A minibinder for an ABC transporter substrate-binding protein from Paenibacillus

Target, ABC transporter substrate-binding protein: MTKFGEMLGQEDAAKKAIDKFTATFTQAKDQLKGVEGTVAYAQVREKTMWLQGTKYAGHYYEPLGLKPPEQANGDGAELSLEGITKINPDYIFLGYFNYTDKSLPALADEWEKTDVWKSLKAVKANHVYKINGAVAFGYGPISRTYGVNAIVSALKK
Starting binder, 63 residues: SIRRYFIELKRRDPGRFIDVIEMILRRTGNPGIREEIRQYLIDLARNDPEYAEVARLSLEELF

This is the structural model for those sequences.
Amino acid sequence: MTKFGEMLGQEDAAKKAIDKFTATFTQAKDQLKGVEGTVAYAQVREKTMWLQGTKYAGHYYEPLGLKPPEQANGDGAELSLEGITKINPDYIFLGYFNYTDKSLPALADEWEKTDVWKSLKAVKANHVYKINGAVAFGYGPISRTYGVNAIVSALKK
Amino acid sequence: SIRRYFIELKRRDPGRFIDVIEMILRRTGNPGIREEIRQYLIDLARNDPEYAEVARLSLEELF
Repeated sequence: MTKFGEMLGQEDAAKKAIDKFTATFTQAKDQLKGVEGTVAYAQVREKTMWLQGTKYAGHYYEPLGLKPPEQANGDGAELSLEGITKINPDYIFLGYFNYTDKSLPALADEWEKTDVWKSLKAVKANHVYKINGAVAFGYGPISRTYGVNAIVSALKK
Repeated sequence: SIRRYFIELKRRDPGRFIDVIEMILRRTGNPGIREEIRQYLIDLARNDPEYAEVARLSLEELF
């Protein structure tokens, strides 16, 4: 096998991988056509909640045809129960970081018990989705493929 | 060991865990290191329902 033949094989495999990754997002955007309103992505940790901003989670917005709430533009922010009430998104993805050990606390579990949380538009409409945030909010292609699949599965039931 | 390293990384920094696996596998040709990580991913796919899907994606893309 020549070095030139090996290079062509690697280039072809890389192109197929890039095409597969692009098709995943394109197909997801098409599947999510008709989803209207704002979508919030939140990290759920023991003592904090963090609203993912478009600077870090933008690949789950425009490429999928989904709209961020105004408050998610930019870096995002530490999220309070009052803050999520002001945002009042149509859809909430709760990315849990305790999937390694579910005996560990998750702040959203405490929020879910409150009347304030129950008053949220997304909660009343049953548009709150729990996902593995440690994976979904990763940066690599594999983490992002997992995240897209989770979003499509949740929104196109 | 490599397995112990990843178990601790998953515990301390779960948001980077899969990305670190991907980074290492794309950079190393060492068959011993690659096989240890492969076996760890197989174990996750079999035994960890919350990480099984991403472990299977990793095995498919990187091996």

Every structure and every ranking below is computed, and no binding has been measured.

1. The starting design serves as the first template, the design each change is judged against. What happens on V54A, which trims a side chain in the binder's helix 4?
Prediction: the design ranks lower, and the template stays as it is. In the template, binder Val54 packs against the target's Val135 and Tyr146. With Ala54 the model no longer settles on a dependable placement, so there are no new contacts to read. A likely reason is that alanine, being smaller, offers less nonpolar surface to those two target residues.

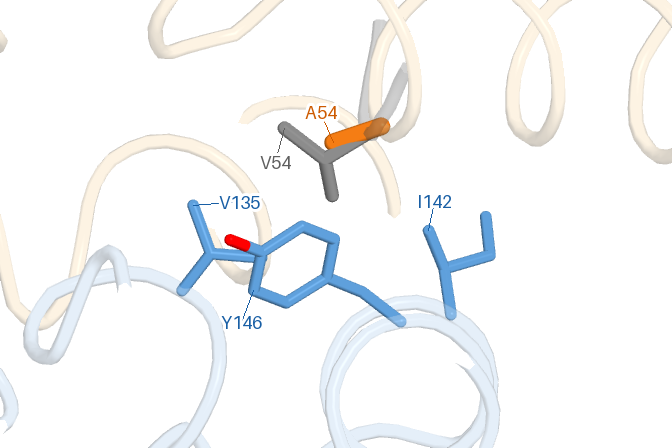
V54A in close-up, with the old side chain gray, the new one orange, and the target's Val135, Ile142 and Tyr146 blue. These views use one predicted model apiece and draw its polar contacts as dashes; the text counts only contacts that most of the models share.

2. Three changes now fall together on the binder's helix 2: P14L, D19T and E22F. How does the design fare?
Prediction: it ranks far lower, and none of the three is kept. In the template, binder Pro14 packs on target Ala134, and Glu22 lies against target Pro141 and Ile142. Asp19's side chain hydrogen-bonds to the backbone of target Tyr139 and Gly140, and also to target Ser143. The variant yields no trustworthy pose. Losing two acidic side chains at once may be part of the cause, but the trial cannot divide the blame among the three changes.

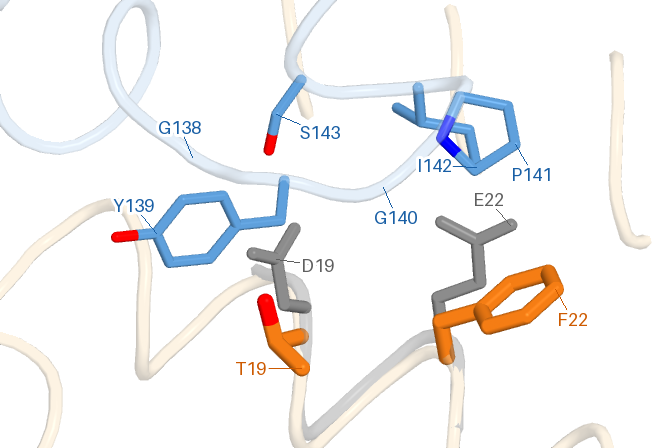
D19T and E22F, laid onto the template's pose, near the target's Gly138, Tyr139, Gly140, Pro141, Ile142 and Ser143.

3. E22D keeps the negative charge in helix 2 but shortens the side chain. Does so small a change matter?
Prediction: the design ranks far higher, and Asp22 is carried into the new template. Glu22 only packs, on target Pro141 and Ile142. Asp22 still packs on Ile142, and its side chain gains a hydrogen bond to that residue's backbone. Binder Arg26, one turn further along the helix, now covers target Pro141. The shorter acid probably suits this spot because it can pair with the target's backbone while staying in contact with Ile142.

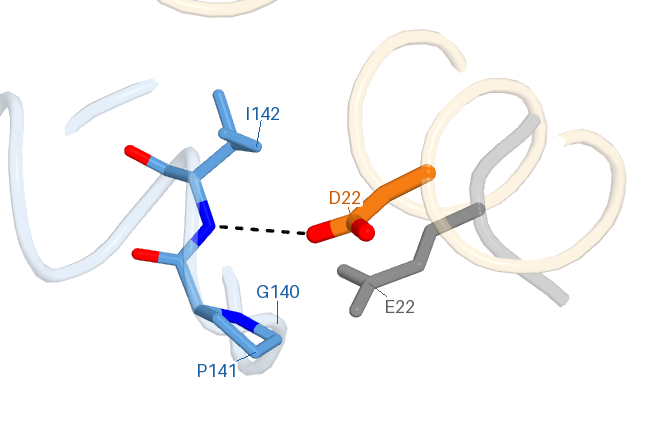
E22D beside the target's Gly140, Pro141 and Ile142.

4. Next come Y51F, in the loop before helix 4, with V54A and S58I in helix 4 itself. Where does this design rank?
Prediction: it ranks higher, and all three changes join the template. Tyr51 packs on target Tyr99, Asn132 and Val135 and hydrogen-bonds to Thr100; Phe51 packs on Thr100 and Val135. Ala54 keeps Val135 but gives up Tyr146. Ser58 hardly meets target Ile142, whereas Ile58 packs firmly against it. That added nonpolar contact may explain the gain, though the changes arrive together and none can be credited alone. V54A ranks lower by itself on the starting design, so its effect may depend on its surroundings.

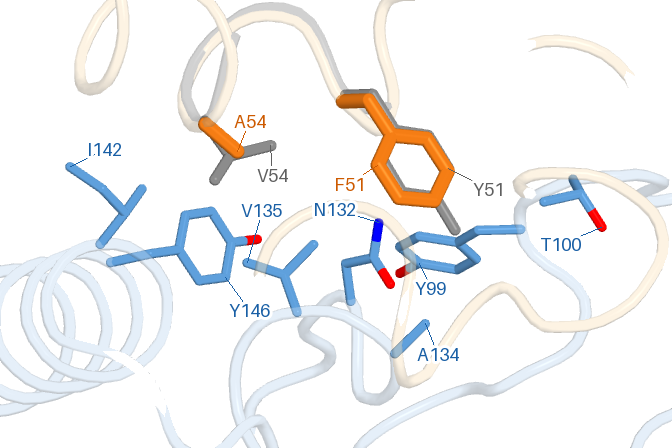
Y51F and V54A with the target's Tyr99, Thr100, Asn132, Ala134, Val135, Ile142 and Tyr146.

5. D19Y replaces a small acid in helix 2 with a large aromatic. Can the ring make up for the charge?
Prediction: no, the design ranks far lower, and Asp19 stays. In the template, Asp19 packs on target Gly138 and hydrogen-bonds through its side chain to the backbone of Tyr139 and Gly140 and to Ser143. Tyr19 merely packs on target Tyr139. The harm spreads: binder Asp22 loses its hydrogen bond and packing at target Ile142, and Leu57 also loses touch with Ile142. Tyrosine is probably too bulky here, and it lacks the negative charge.

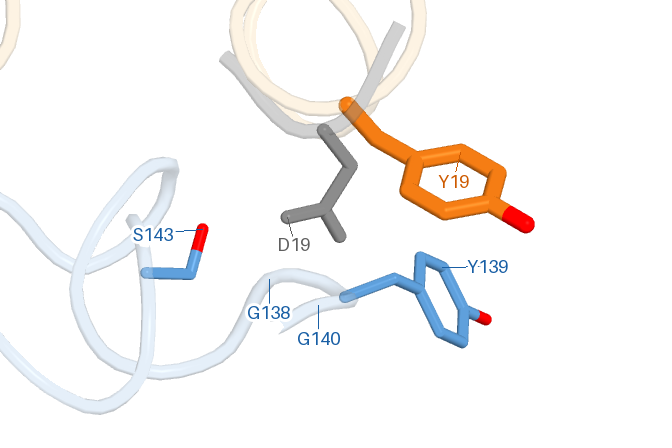
D19Y against the target's Gly138, Tyr139, Gly140 and Ser143.

6. F51W enlarges the aromatic side chain in the loop. Is a bigger ring a better one?
Prediction: the design ranks lower, and Phe51 is retained. Phe51 packs on target Thr100 and Val135; Trp51 holds on to Val135 but trades Thr100 for Ala134. Elsewhere, Asp19 no longer packs on target Gly138, Asp22 loses its hydrogen bond to the backbone of Ile142, and Leu57 comes away from Ile142. Tryptophan's extra size is the likely reason, since it seems to cost good contacts at other positions.

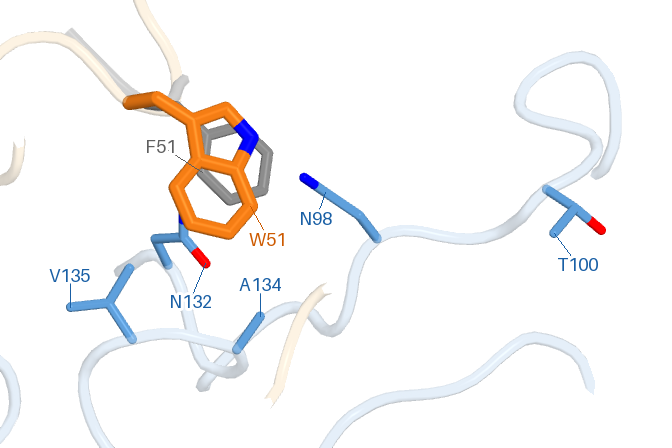
F51W near the target's Asn98, Thr100, Asn132, Ala134 and Val135.

7. P14E and I18V in helix 2 are combined with I58Q in helix 4. What is the result?
Prediction: the design ranks far lower, and the template is unchanged. Pro14 packs on target Thr100, while Glu14 makes only faint contact with target Phe97. Val18 still reaches Val135 and Ile142, as Ile18 does, and Gln58 still lies on Ile142. Yet Asp22 loses both its hydrogen bond and its packing at Ile142. A polar glutamine probably suits nonpolar Ile142 less well than isoleucine, but the three effects cannot be separated.

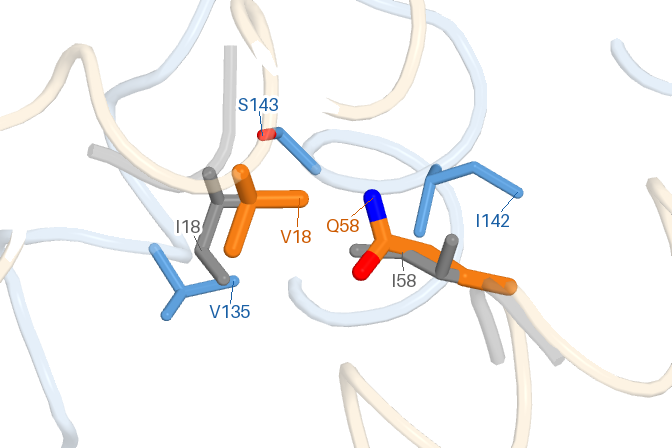
I18V and I58Q beside the target's Val135, Ile142 and Ser143.

8. Here E50W in the loop is joined by E53M and I58L in helix 4. Do more nonpolar side chains help?
Prediction: the design ranks far lower, and all three changes are dropped. Glu50 packs on target Tyr99, forms a salt bridge with Lys102, and hydrogen-bonds through its own backbone to Asn132. Trp50 keeps the backbone bond and packs on Tyr99, Ile131 and Asn132, but the salt bridge is gone. Met53 still packs on Tyr146 and Leu58 on Ile142, while Asp22 loses its hydrogen bond. The missing charge opposite Lys102 is a plausible cause, though not an isolated one.

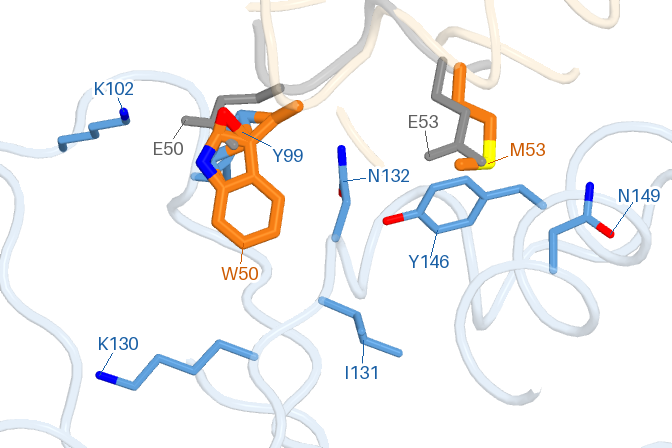
E50W and E53M with the target's Tyr99, Lys102, Lys130, Ile131, Asn132, Tyr146 and Asn149.

9. P14W and D22K in helix 2 arrive with F51Q in the loop. How does the trio rank?
Prediction: far lower, so the template stands. The changes touch three working contacts: Pro14 on target Thr100, Asp22 bonded to the backbone of Ile142 and packed on it, and Phe51 on Thr100 and Val135. The model finds no reliable pose for the variant. Reversing the charge at position 22 and putting a polar side chain at 51 both look unfavorable, but which change does the damage is unknown.

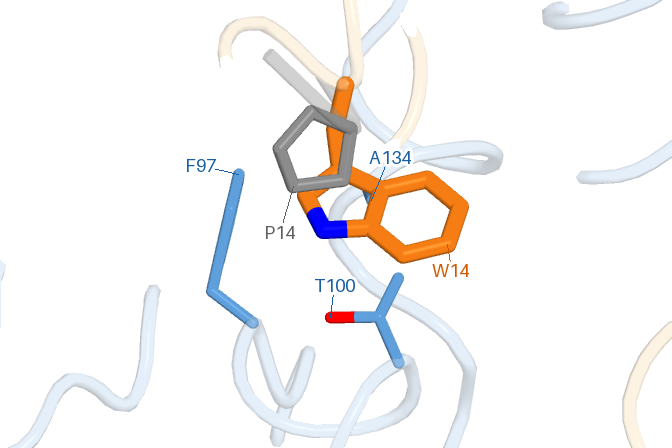
P14W, laid onto the template's pose, near the target's Phe97, Thr100 and Ala134.

10. D19N swaps the acid in helix 2 for its neutral amide, a side chain of almost the same size. Is shape enough?
Prediction: it is not; the design ranks far lower, and Asp19 remains. Asp19's packing on target Gly138 and its hydrogen bonds to Tyr139, Gly140 and Ser143 all vanish, leaving Asn19 just grazing Tyr139. Pro14 picks up packing on target Ala134, but Asp22 loses its bond to the backbone of Ile142. With size nearly constant, the negative charge is the most likely thing this site misses.

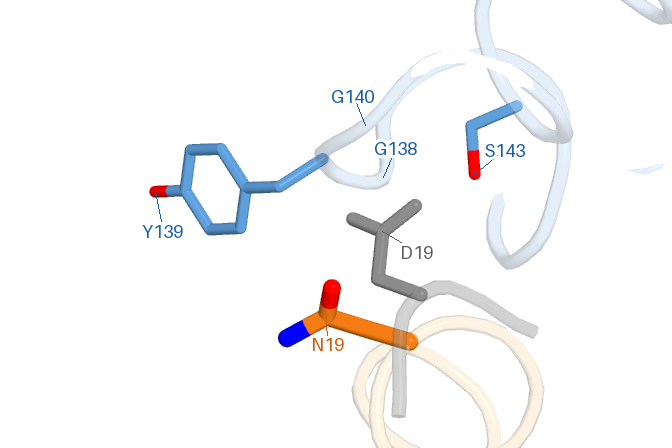
D19N beside the target's Gly138, Tyr139, Gly140 and Ser143.

11. R26P places a proline within helix 2. What follows?
Prediction: the design ranks far lower, and Arg26 is kept. Arg26 packs on target Pro141 in the template; with Pro26 no pose can be trusted. Proline disrupts the regular hydrogen bonding of a helix, so the change probably disturbs the segment that also carries Asp19 and Asp22, rather than costing one contact alone.

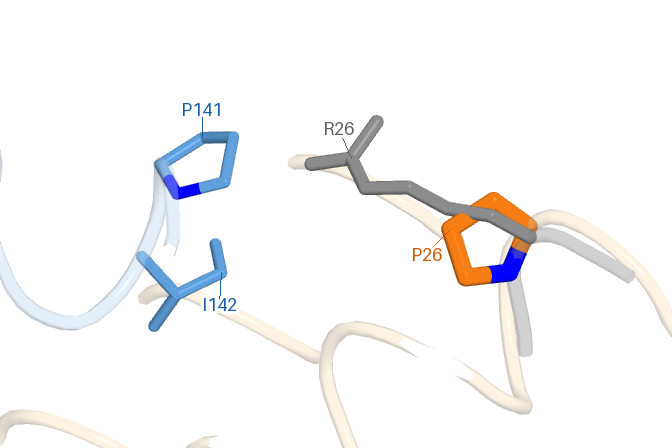
R26P, laid onto the template's pose, near the target's Pro141 and Ile142.

12. E50D shortens the acid in the loop while keeping its charge. Does position 50 respond as position 22 does?
Prediction: no, the design ranks about level with the template, which keeps Glu50. Asp50 preserves everything Glu50 does: packing on target Tyr99, the salt bridge with Lys102, and the hydrogen bond from its own backbone to Asn132. Either acid appears to serve, presumably because both carry the charge that Lys102 attracts.

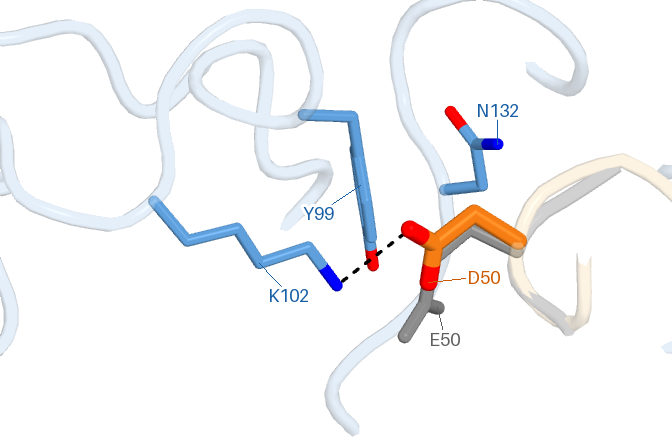
E50D with the target's Tyr99, Lys102 and Asn132.

13. E61Q removes a negative charge near the end of helix 4. Is that charge needed?
Prediction: apparently not, as the design ranks about the same; Glu61 stays in the template. Glu61 packs on target Lys20 and Ile142 and forms a salt bridge with Lys20. Gln61 loses the salt bridge but keeps both packing contacts. A polar side chain of similar size seems to be enough here.

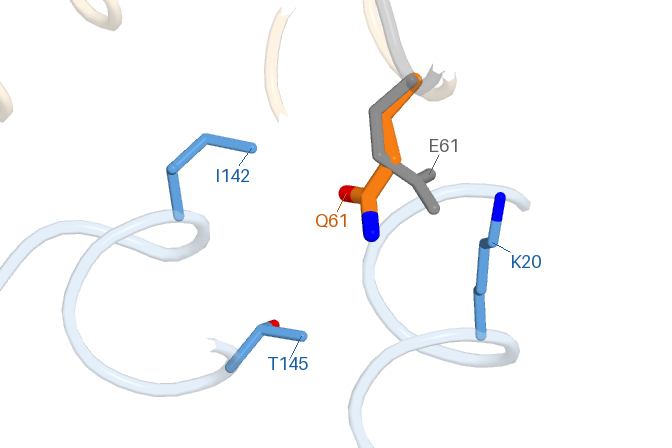
E61Q beside the target's Lys20, Ile142 and Thr145.

14. E61L goes further at the same position, replacing the acid with a nonpolar side chain. Is the outcome similar?
Prediction: no, this design ranks far lower, and Glu61 holds its place. Leu61 still packs on target Lys20 and Ile142, but without the salt bridge. In addition, Asp22 loses its hydrogen bond to the backbone of Ile142, and Leu57 loses its packing there. Since glutamine is tolerated, the trouble is probably leucine's lack of polarity beside a charged lysine, not the missing salt bridge alone.

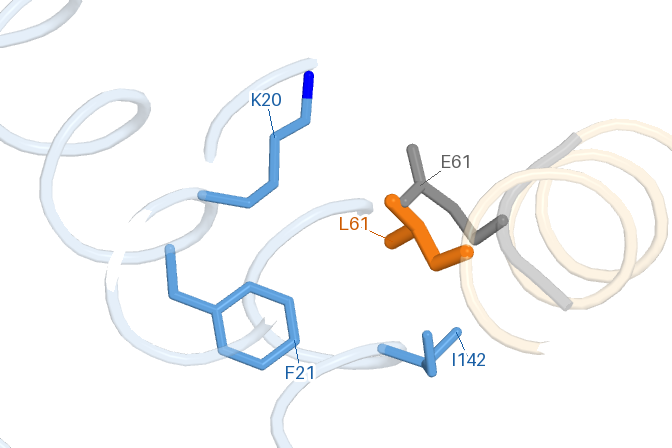
E61L near the target's Lys20, Phe21 and Ile142.

15. P14E and R26G in helix 2 are paired with E53R in helix 4. How does this design compare?
Prediction: it ranks far lower, and the template is untouched. The residues replaced pack on target Thr100 (Pro14), Pro141 (Arg26) and Tyr146 (Glu53). No convincing pose emerges for the variant. Glycine loosens helices and offers no side chain to cover Pro141, which may contribute, but the three changes are not tested apart.

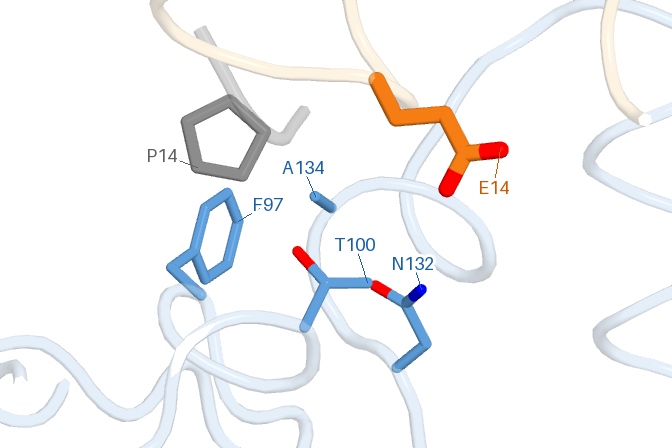
P14E with the target's Phe97, Thr100, Asn132 and Ala134.

16. D19V and D22M remove both acids from helix 2, while A54K puts a long, charged side chain in helix 4. What is the outcome?
Prediction: the design ranks far lower, and nothing is carried forward. Asp19 and Asp22 supply side-chain hydrogen bonds to the target's backbone between Tyr139 and Ile142, and Ala54 packs on target Val135. The variant has no dependable pose. Valine and methionine cannot form such side-chain hydrogen bonds, a likely part of the loss, though Lys54 may share in it.

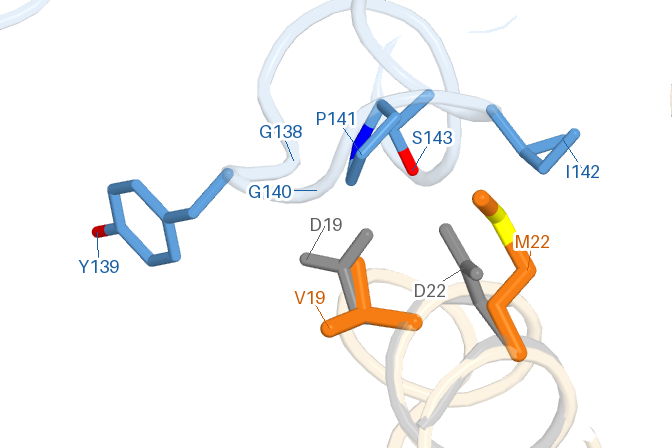
D19V and D22M, laid onto the template's pose, near the target's Gly138, Tyr139, Gly140, Pro141, Ile142 and Ser143.

17. P14K and I18L in helix 2 come with E61K in helix 4. Where does the design land?
Prediction: far lower in rank, so the template persists. Pro14 packs on target Thr100, Ile18 on Val135 and Ile142, and Glu61 on Lys20 and Ile142 with a salt bridge to Lys20. The model cannot place the variant with confidence. Lys61 would set like charges against each other at target Lys20, a probable handicap, but the other two changes may matter as well.

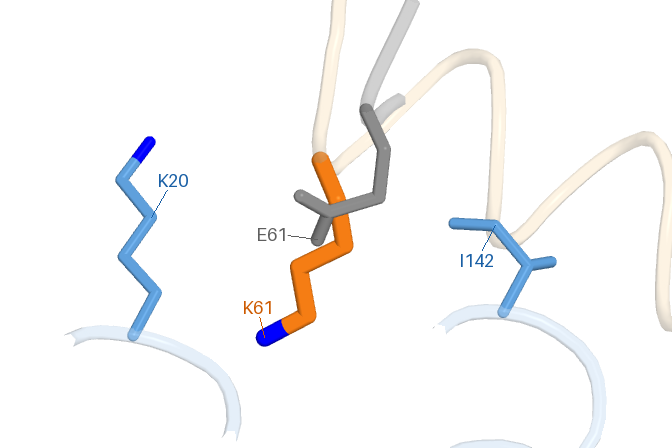
E61K beside the target's Lys20 and Ile142.

18. F51Y restores the hydroxyl group to the loop's aromatic residue. Does it make a difference?
Prediction: hardly any, with the design ranking about the same; Phe51 remains in the template. Tyr51 hydrogen-bonds to target Thr100 and packs on Asn132 and Val135, where Phe51 packs on Thr100 and Val135. Binder Lys10 gains a hydrogen bond from its backbone to Thr100, while Ala54 loses its packing on Val135. The polar gains and nonpolar losses may roughly cancel.

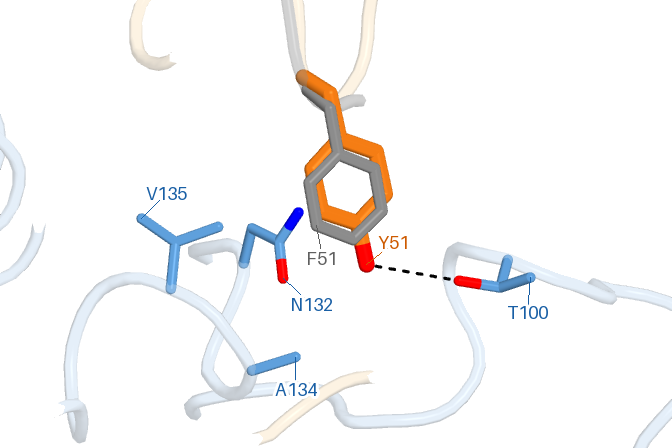
F51Y with the target's Thr100, Asn132, Ala134 and Val135.

19. D19M and D22N take both negative charges out of helix 2, and A54R adds a large positive side chain to helix 4. How does it rank?
Prediction: far lower, and the template keeps Asp19, Asp22 and Ala54. The first two hydrogen-bond to the target's backbone, and Ala54 packs on Val135. Again the model gives no pose worth reading. Losing the two acids is a reasonable suspect, since D19N alone already ranks far lower, but the shares of D22N and A54R stay open.

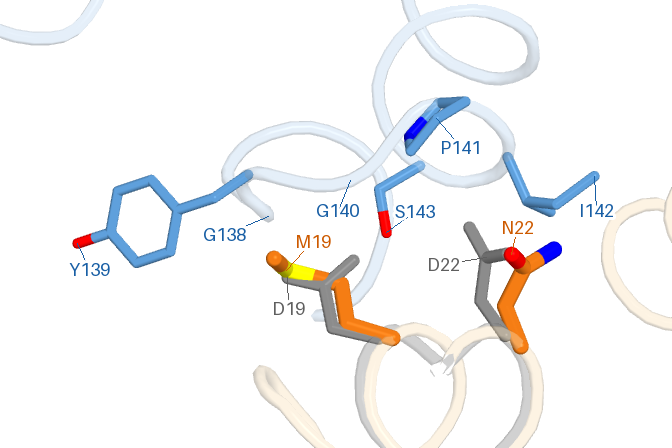
D19M and D22N, laid onto the template's pose, near the target's Gly138, Tyr139, Gly140, Pro141, Ile142 and Ser143.

The best design overall is the template reached with E22D, then Y51F, V54A and S58I. It ranks far higher than the starting design.

Final binder: SIRRYFIELKRRDPGRFIDVIDMILRRTGNPGIREEIRQYLIDLARNDPEFAEAARLILEELF

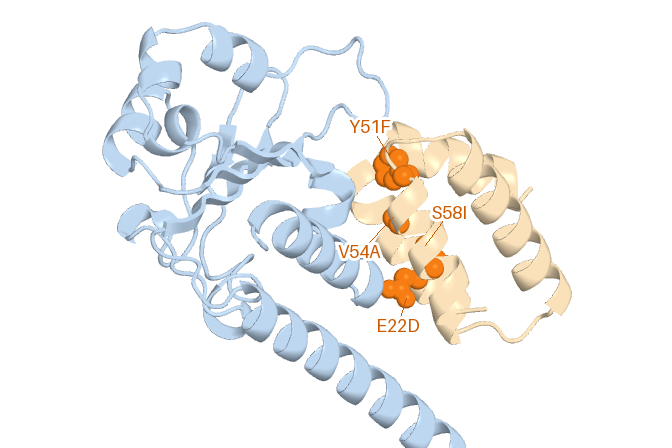
The whole final complex, with the target pale blue, the binder pale orange, and the side chains that differ from the start shown as orange spheres.

What this target wants from a binder

The predictions favor a helix that presents two aspartates to the target's stretch from Gly138 to Ser143. Position 19 is the strictest: asparagine and tyrosine each rank far lower on their own, and no replacement tried there does well. At position 22, aspartate ranks far above glutamate; lysine, methionine and asparagine appear only in losing combinations. Arg26 covers target Pro141, and proline should be kept out of that helical position.

In the loop, position 50 wants an acid facing target Lys102, and aspartate or glutamate will do. Position 51 wants a mid-sized aromatic: phenylalanine and tyrosine rank alike, while tryptophan ranks lower.

Helix 4 supplies mostly nonpolar contact. Leu57 and Ile58 pack on target Ile142, and Leu57 also meets Thr145 and Tyr146. Isoleucine at 58 looks favorable, but it is never tested alone. Alanine at 54 belongs to the best design yet ranks lower than valine in the starting one, so its value seems to depend on context; lysine and arginine there occur only in designs that rank far lower. Position 61, beside target Lys20, accepts glutamate or glutamine but not leucine.

Evidence is thinner for Pro14, Ile18 and Glu53. Each makes contact in the best design, and every design that changes one ranks far lower, but always with other changes present. Leaving them alone is the cautious choice. In general, the predictions favor keeping the acids that meet the target's backbone and Lys102, and avoiding oversized or nonpolar side chains where a small or polar one already fits.